# Editing a minibinder against a Bacillaceae nucleotidyltransferase domain

How can a small helical protein grip a surface that mixes charges with exposed nonpolar groups? This site, on a nucleotidyltransferase domain-containing protein from Bacillaceae, offers acids, arginines, aromatic rings and open loop backbone. A binder has to cover the greasy parts without stranding polar groups away from water.

Target sequence: MAEVHHREAILSKISNILRENLGDKQVTVYLFGSWAKGNIHTSSDIDIAIDHKNLPNGFLYRIRAAFEESTIPYQIDAIDLPNVDENFRNKVFREGIQWDVCKSESPLRTKH

Starting binder, 91 residues: QISKYFLRQMKKEERYYKGGREAFLDLLLLELYKEAKKLGVKKEEFEKLEKELTEIIDKNFKGLSYEEAKKKFREVFRKALRLLEKAKKNQ

Here is the predicted structure of the unmutated complex.
Amino acid sequence: MAEVHHREAILSKISNILRENLGDKQVTVYLFGSWAKGNIHTSSDIDIAIDHKNLPNGFLYRIRAAFEESTIPYQIDAIDLPNVDENFRNKVFREGIQWDVCKSESPLRTKH
Amino acid sequence: QISKYFLRQMKKEERYYKGGREAFLDLLLLELYKEAKKLGVKKEEFEKLEKELTEIIDKNFKGLSYEEAKKKFREVFRKALRLLEKAKKNQ
Repeated sequence: MAEVHHREAILSKISNILRENLGDKQVTVYLFGSWAKGNIHTSSDIDIAIDHKNLPNGFLYRIRAAFEESTIPYQIDAIDLPNVDENFRNKVFREGIQWDVCKSESPLRTKH
Repeated sequence: QISKYFLRQMKKEERYYKGGREAFLDLLLLELYKEAKKLGVKKEEFEKLEKELTEIIDKNFKGLSYEEAKKKFREVFRKALRLLEKAKKNQ
């Protein structure tokens, strides 16, 4: 119970940063790695991948800088998904959780 | 200076990116942003330089394989850093 609230609080902070930097863009964000699998330890990095069609190369530096300037106590590994090879992209699609950070409200407010 | 974060990310991502230019642009821009902060360049001022910094990086990696870019990124960083330092002096 406390672990679920902690995970949601951290992901909400990440979502806010992503929305502030990408909010008017058509993007898809995936959570993958240990945080997607639910195996979260205090040393676990948070792995996210950003899929898009028309963001310029280099857009991630602003997002990475915003994460570094934040109060989030985890290292966040953000990946520009269109620029990775197909094998890694397929791994993200297979193992990741699609996360609509730019359009979603709190997960606890979803309709039943 | 090239950070530990840069070197760690470069190693982690080197097998997964299609080309070296795509992998290094974001990492170098982040390093330059960090240096800009040390020089007292504000975020808004750095954002005005992004196009020129991107052009320098892109020009210097044009036609390079990932392995060639891996050998050259410190040199490219220093070239871009000089542009940043000149812009600060002109303020």

All structures and binding effects here are model predictions, and none is an experimental finding. Each mutant is made from, and compared with, the best binder so far, called the template.

## L25->W

Q: What happens to target binding when the binder carries L25->W?

A: Binding probably deteriorates, so the template stays. In helix 2, L25 rests against target loop residues N57 and G58, while tryptophan reaches only N57. The rigid indole may fit this spot poorly, though the lost contact alone does not establish the cause.

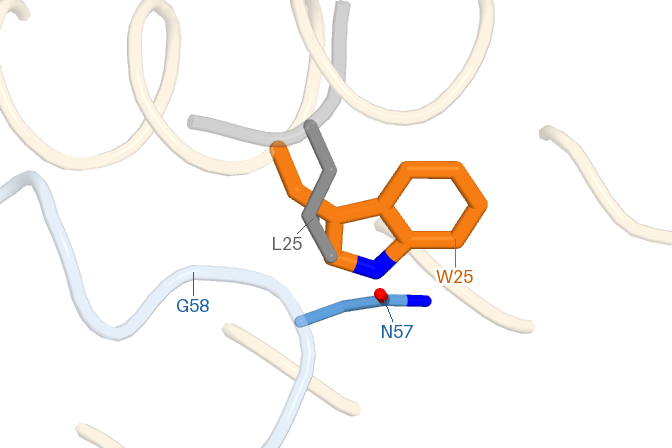
L25->W beside target N57 and G58, with the old side chain gray, the new one orange and target residues blue. Each close-up shows one of several predicted models, with close polar atoms joined by dashes; only those that persist from model to model count as bonds in the text.

## L29->M

Q: Would ordering L29->M give me a better binder?

A: No, a predicted equivalent, which is not kept. Methionine in helix 2 retains leucine's contact with target Y61 but leaves G58, while binder K18 gains contact with target V84. Either nonpolar side chain seems to suit the Y61 ring.

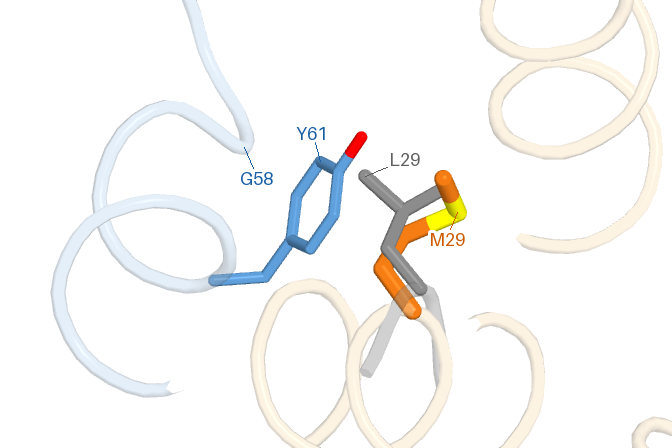
L29->M with target G58 and Y61.

## G19->S/E22->A/Y33->W

Q: How does G19->S/E22->A/Y33->W change binding?

A: It boosts predicted binding and becomes the template. Loop position 19 has no lasting target contact before or after. In helix 2, A22 touches target N83 as glutamate did, and W33 keeps the tyrosine's hydrogen bond to target E69 but loses contact with Y61 and A65. Binder K18 gains target V84. These contacts do not explain the gain, and no single edit can take credit.

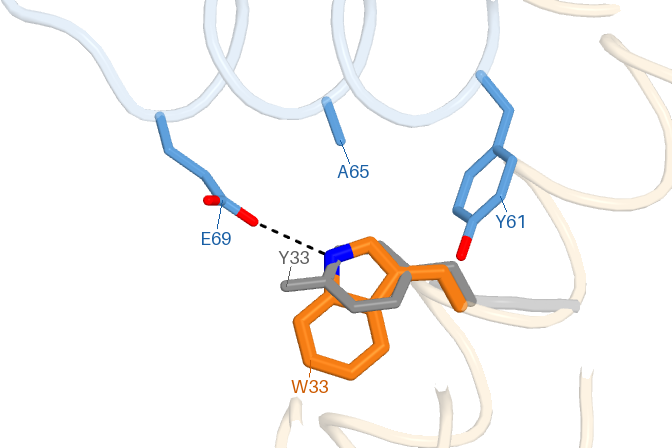
Y33->W with target Y61, A65 and E69.

## E13->D/Y16->K/A22->S/W33->P

Q: Would E13->D/Y16->K/A22->S/W33->P hurt how this binder sticks?

A: Yes, it is predicted to hurt badly and is dropped. The mutant cannot be placed reliably on the target. In the template, helix 1 pairs E13 with target R64 and nestles Y16 against target I79, V84 and F88, while A22 touches target N83 and W33 bonds to E69. A shorter acid, a charge on a hydrophobic patch and a proline within helix 2 are all plausible liabilities.

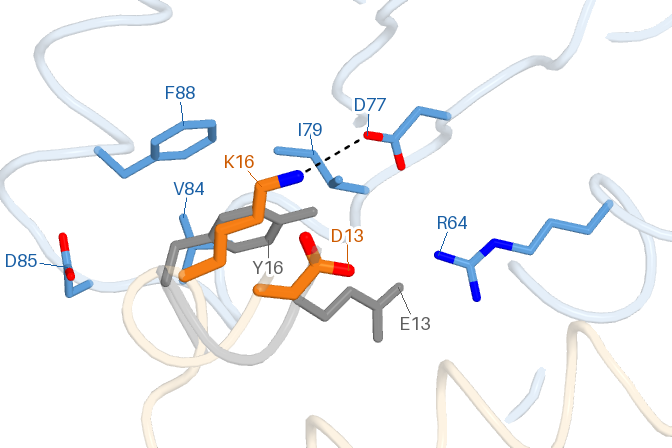
Y16->K and E13->D with target R64, D77, I79, V84, D85 and F88.

## L29->M on the updated template

Q: How does L29->M compare with the present template?

A: It probably matches the template and is again set aside. Methionine keeps target Y61 and gives up G58, and binder L30 now also meets target R64. The G58 contact looks dispensable at this position.

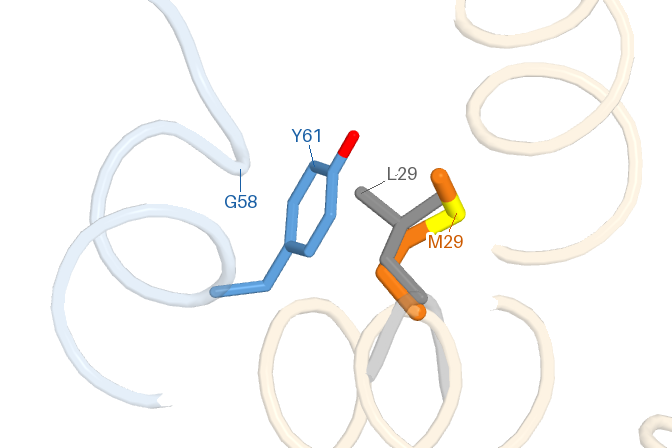
L29->M beside target G58 and Y61.

## Y5->L

Q: What happens to binding with Y5->L?

A: Binding probably stays level, and the template stands. Y5 in helix 1 lies against target Q75, whereas leucine only grazes Q75 and E68. The ring apparently contributes little here.

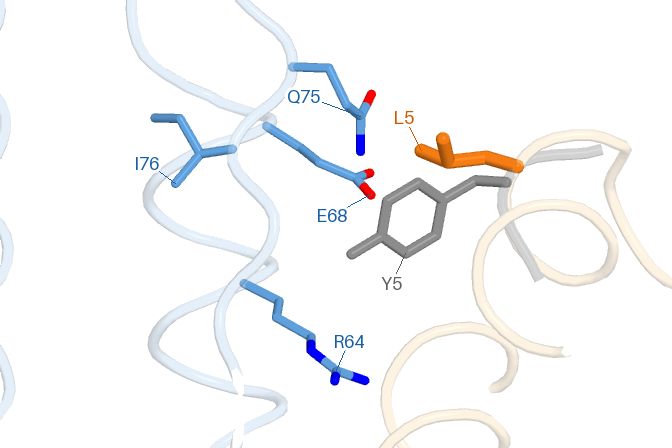
Y5->L with target R64, E68, Q75 and I76.

## R8->D/K18->Y/L27->W/L30->F

Q: Would ordering R8->D/K18->Y/L27->W/L30->F give me a better binder?

A: No, a predicted much worse one, which is discarded. D8 in helix 1 loses arginine's salt bridges to target D45 and D77, and Y18 loses lysine's hold on target P82 through D85. In helix 2, W27 loses a faint touch on target R64, while F30 spreads from target A65 onto Y61, R64 and E68.

The binder shifts, breaking its K12 salt bridges and the backbone bond from Y16 to target D85. Charge repulsion at 8 and added bulk in helix 2 could both contribute.

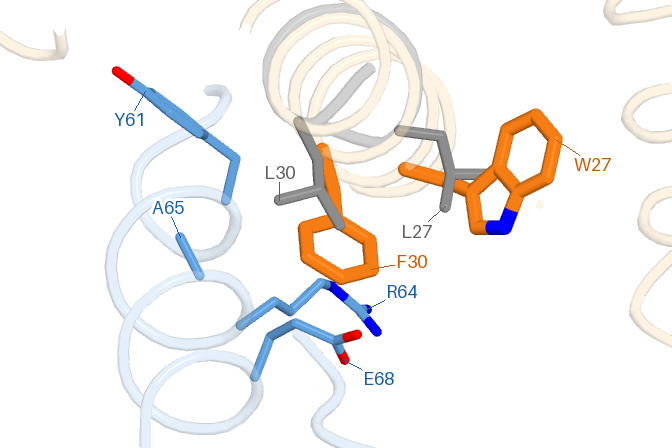
L30->F and L27->W with target Y61, R64, A65 and E68.

## R15->L/L27->Y/L30->I

Q: How does R15->L/L27->Y/L30->I change binding?

A: It sharply erodes predicted binding and is rejected. No dependable bound arrangement emerges. In the template, R15 of helix 1 only brushes target D85, L27 brushes target R64, and L30 sits on target A65. Such modest contacts do not explain the loss, though branching near the backbone may make I30 awkward in a helix.

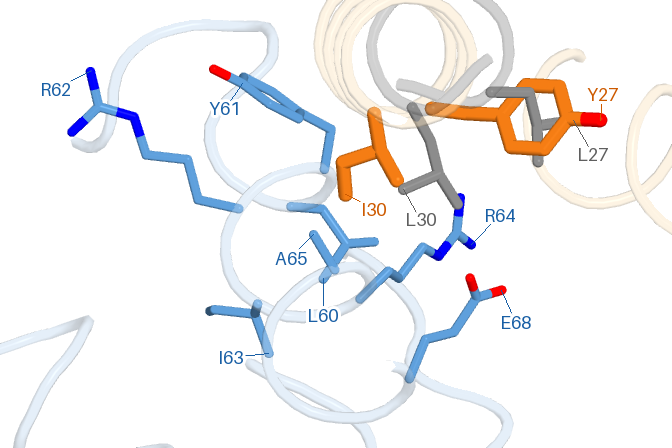
L30->I and L27->Y laid onto the template's pose, with target L60 through A65 and E68.

## K12->H/Y16->A/W33->I

Q: Would K12->H/Y16->A/W33->I hurt binding?

A: Yes, severely in the model, so the template stays. H12 in helix 1 still touches target D77 but lacks lysine's salt bridges to D45 and D77. A16 keeps target V84, F88 and the D85 backbone bond, yet misses I79. I33 trades the hydrogen bond to target E69 for contact with Y61. Thinner hydrophobic cover and lost polar pairs may add up.

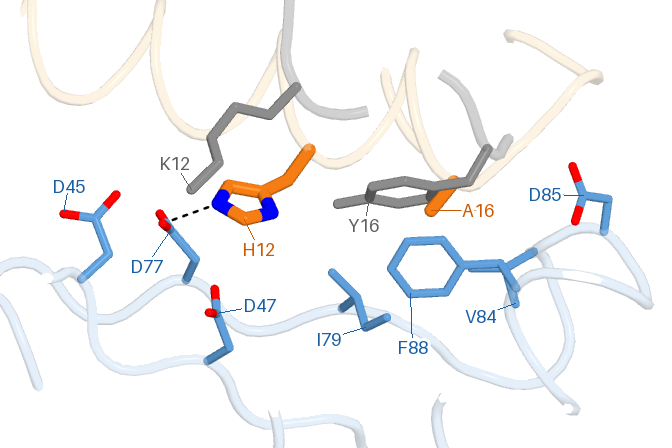
Y16->A and K12->H with target D45, D47, D77, I79, V84, D85 and F88.

## K18->E/L25->I/L29->M/T54->I

Q: How does K18->E/L25->I/L29->M/T54->I compare with the template?

A: It probably outperforms the template and replaces it. E18 keeps the backbone bond to target N83 and contact with D85, gives up P82 and V84, and removes a positive charge near target R89. I25 and M29 leave target G58 but hold N57 and Y61, respectively. In helix 3, I54 skims target N57 and G58, where threonine had no lasting contact. Charge relief or better nonpolar fit could help, but this mutant cannot separate them.

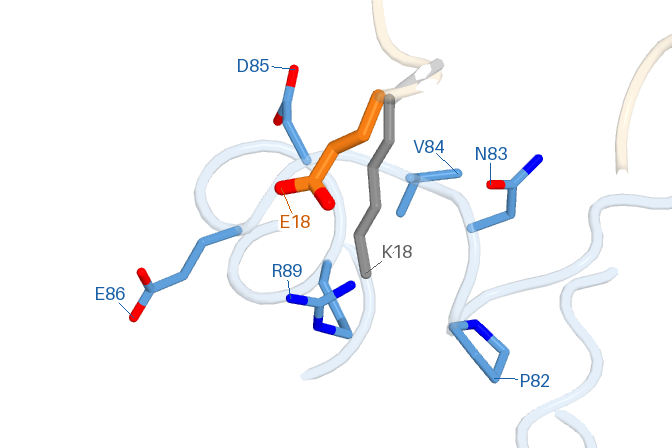
K18->E with target P82 through E86 and R89.

## D26->N

Q: What happens to binding with D26->N?

A: Binding probably stays level, and D26 is retained. Like aspartate, asparagine in helix 2 touches target G58 and L60 and hydrogen-bonds to the backbone of L60 and Y61. A like charge near target D80 disappears, but so does the backbone bond from binder E18 to target N83. Hydrogen bonding seems more relevant here than charge.

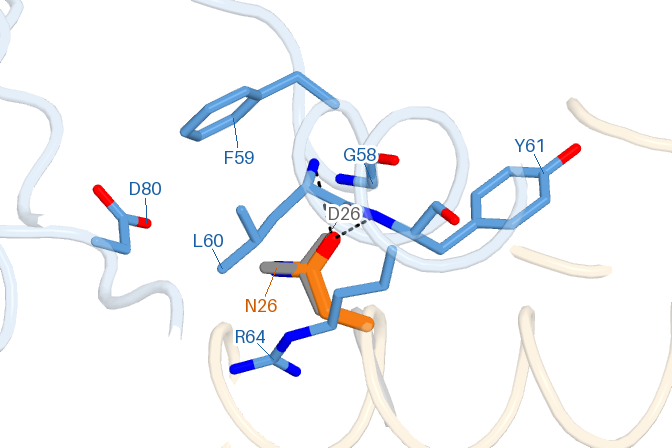
D26->N with target G58 through Y61, R64 and D80.

## E18->K

Q: Would ordering E18->K give me a better binder?

A: No, an expected equivalent, so E18 stays. Lysine regains target P82 and V84 but again sits near R89, and both residues bond to the N83 backbone. This reversal suggests that the charge swap at 18 does not by itself account for the earlier gain.

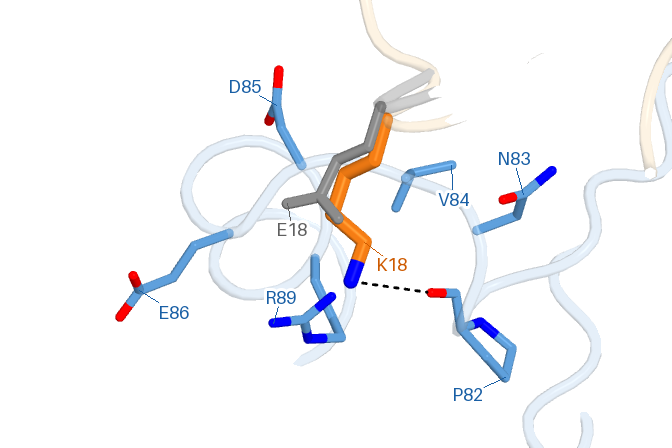
E18->K with target P82 through E86 and R89.

## R8->E/Q9->Y/Y16->F/F46->H

Q: How does R8->E/Q9->Y/Y16->F/F46->H change binding?

A: It greatly erodes predicted binding and is dropped. E8 loses the salt bridges to target D45 and D77. Y9 turns faint helix 1 contacts into hydrogen bonds with target R64 and the A78 backbone. F16 keeps tyrosine's contacts, and H46 in helix 3 still meets target Y61, but binder W33 loses its bond to target E69. An acid at 8, facing target acids, is again a suspect, though not an isolated one.

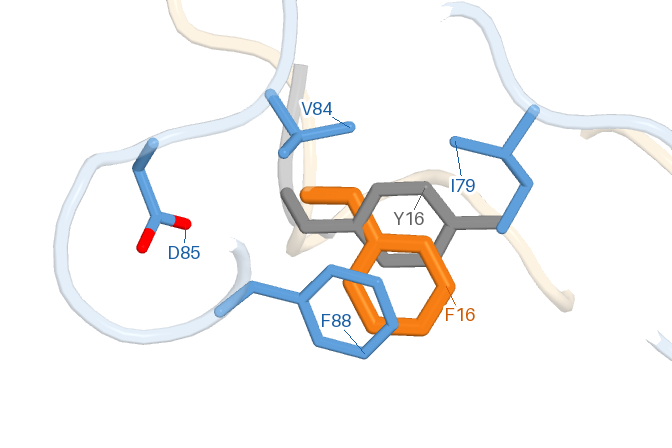
Y16->F with target I79, V84, D85 and F88.

## Y16->F/E18->R/K37->N/E50->L

Q: Would Y16->F/E18->R/K37->N/E50->L hurt binding?

A: Yes, the predicted harm is large, and the template stands. F16 preserves its contacts, and R18 behaves much like lysine. N37 in helix 2 loses the salt bridge to target E69, and binder W33 also lets go of E69. L50 in helix 3 still touches target Y61 but forfeits glutamate's hydrogen bond to it and salt bridge to R62. The lost polar pairs are the likeliest explanation.

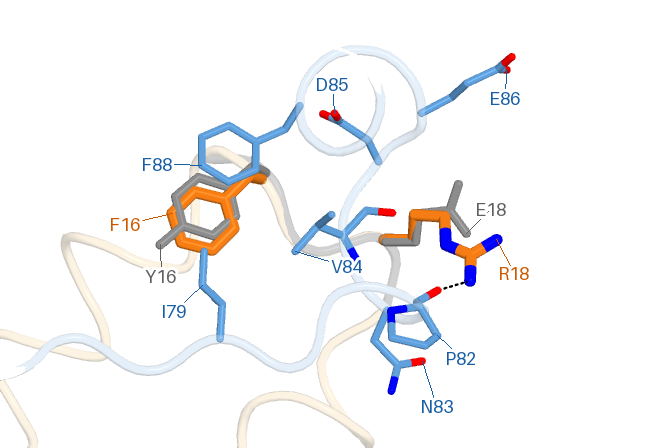
Y16->F and E18->R with target I79, P82 through E86, and F88.

## I54->Y

Q: How does I54->Y compare with the template?

A: It probably falls far short and is rejected. Where isoleucine only skims the target loop, tyrosine presses against N57 and hydrogen-bonds to it. However, binder I25 loses N57, D26 loses its bond to the target L60 backbone, and E18 loses its bond to target N83. The ring may wedge the surfaces apart, so its new bond comes at a high price.

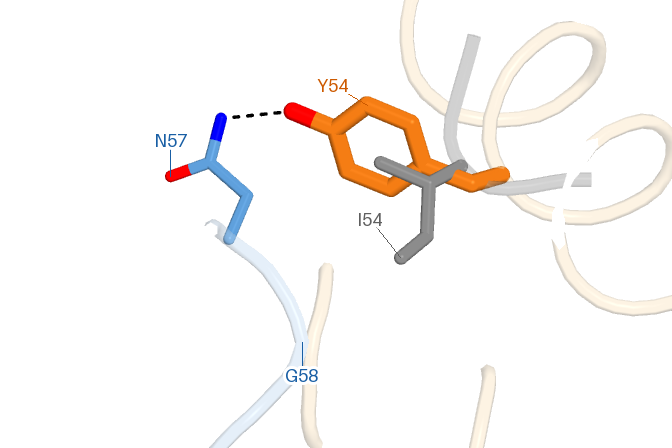
I54->Y with target N57 and G58.

## E13->L/S19->I/F46->L

Q: What happens to binding with E13->L/S19->I/F46->L?

A: Binding probably deteriorates steeply, so the template stays. L13 loses the salt bridge to target R64 and merely grazes I79. I19 loses serine's light touch on target N83, and L46 hardly reaches target Y61, which phenylalanine lay against. Binder Y16 also comes away from target I79, V84 and D85, suggesting that the damage spreads beyond the edited positions.

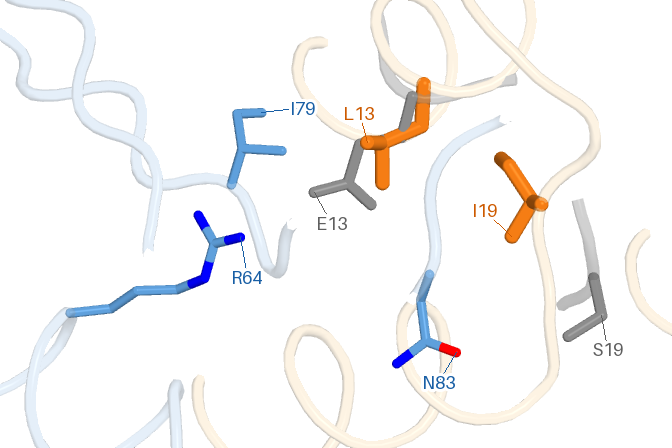
E13->L and S19->I with target R64, I79 and N83.

## A23->N/I25->Y/K37->R/I54->Q

Q: Would ordering A23->N/I25->Y/K37->R/I54->Q give me a better binder?

A: No, the prediction is a tie, and the edits are not kept. Position 23 in helix 2 moves its faint contact from target N83 to N57. Y25 adds target G58 to N57, R37 preserves the salt bridge to target E69, and Q54 leaves the target. Elsewhere, binder D26 switches a backbone partner from target L60 to G58, and K12 loses target D45. Gains and losses may cancel.

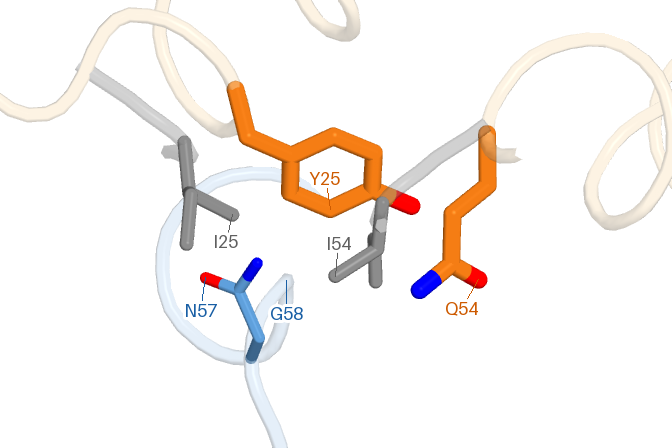
I25->Y and I54->Q with target N57 and G58.

## G20->P

Q: How does G20->P change binding?

A: It boosts predicted binding and becomes the template. Neither residue has a lasting target contact, so contacts do not explain the gain. Position 20 begins helix 2, where proline is often well tolerated, and replacing flexible glycine may steady the preceding loop that meets target N83.

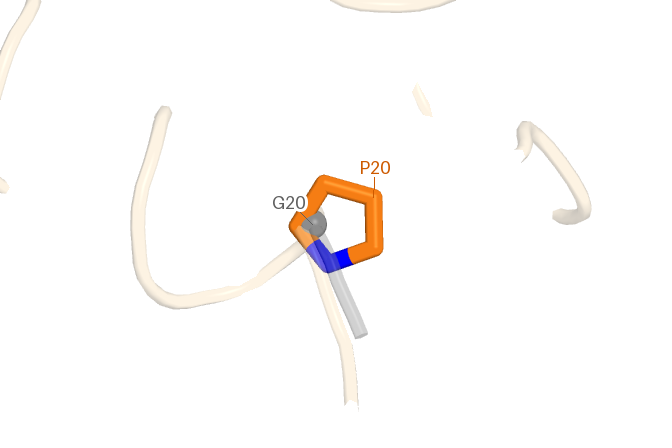
G20->P, with no target residue close enough to be drawn.

## K12->Y

Q: Would K12->Y hurt binding?

A: No, there is likely no real effect, and K12 stays. Tyrosine gives up the salt bridges to target D45 and D77 and settles against I79, while binder Y16 loses target I79 and V84. New nonpolar contact may offset the losses, so these salt bridges appear replaceable.

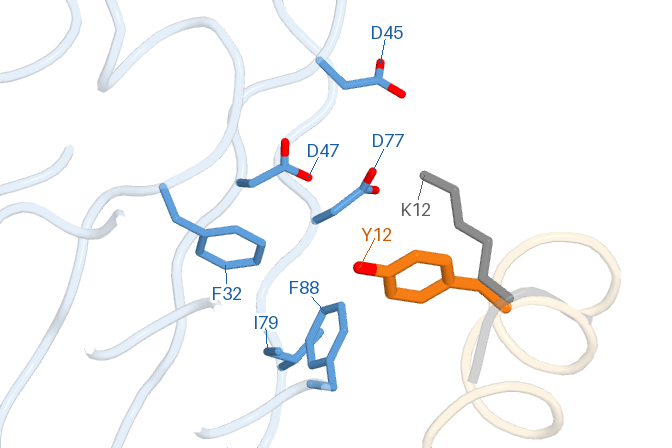
K12->Y with target F32, D45, D47, D77, I79 and F88.

## What this target wants from a binder

The best design carries K18->E/G19->S/G20->P/E22->A/L25->I/L29->M/Y33->W/T54->I. It is predicted to bind far better than the starting binder, with a confidently modelled interface.

Final binder: QISKYFLRQMKKEERYYESPRAAFIDLLMLELWKEAKKLGVKKEEFEKLEKELIEIIDKNFKGLSYEEAKKKFREVFRKALRLLEKAKKNQ

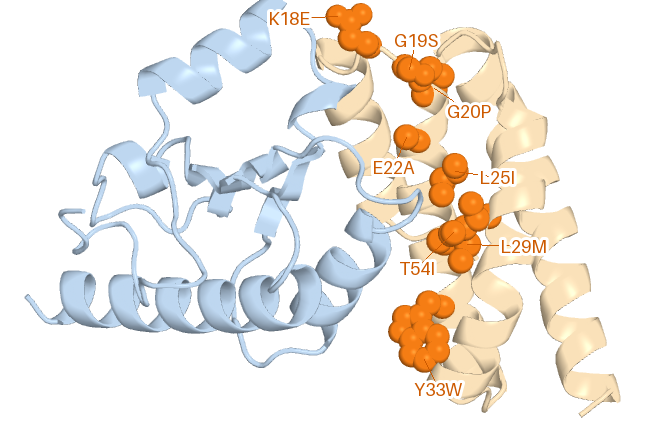
The final complex, with the target pale blue, the binder pale orange and side chains that differ from the start as orange spheres.

The predictions favor nonpolar cover on two target patches. Binder Y16 and Y17 cover the region around target I79 and V84, with Y16 reaching F88. Binder M29 and F46 meet target Y61, and L30 lies over R64 and A65. Backbone bonds from binder 16 and 18 hold target D85 and N83, while aspartate or asparagine at 26 engages the target L60 and Y61 backbone.

They also favor keeping the surrounding polar pairs: binder E13 with target R64, E47 and E50 with R62, K34 with E68, and W33 and a basic residue at 37 with E69. Support for these comes from grouped edits or the modelled structure alone. Proline is favored at 20, while binder positions 5, 12, 18 and 29 tolerate the single swaps tried.

The predictions argue most directly against tryptophan at 25 and tyrosine at 54, both beside target N57. Less certainly, they discourage an acid at 8, a small or charged residue at 16, proline at 33, and changing L27 and L30 together.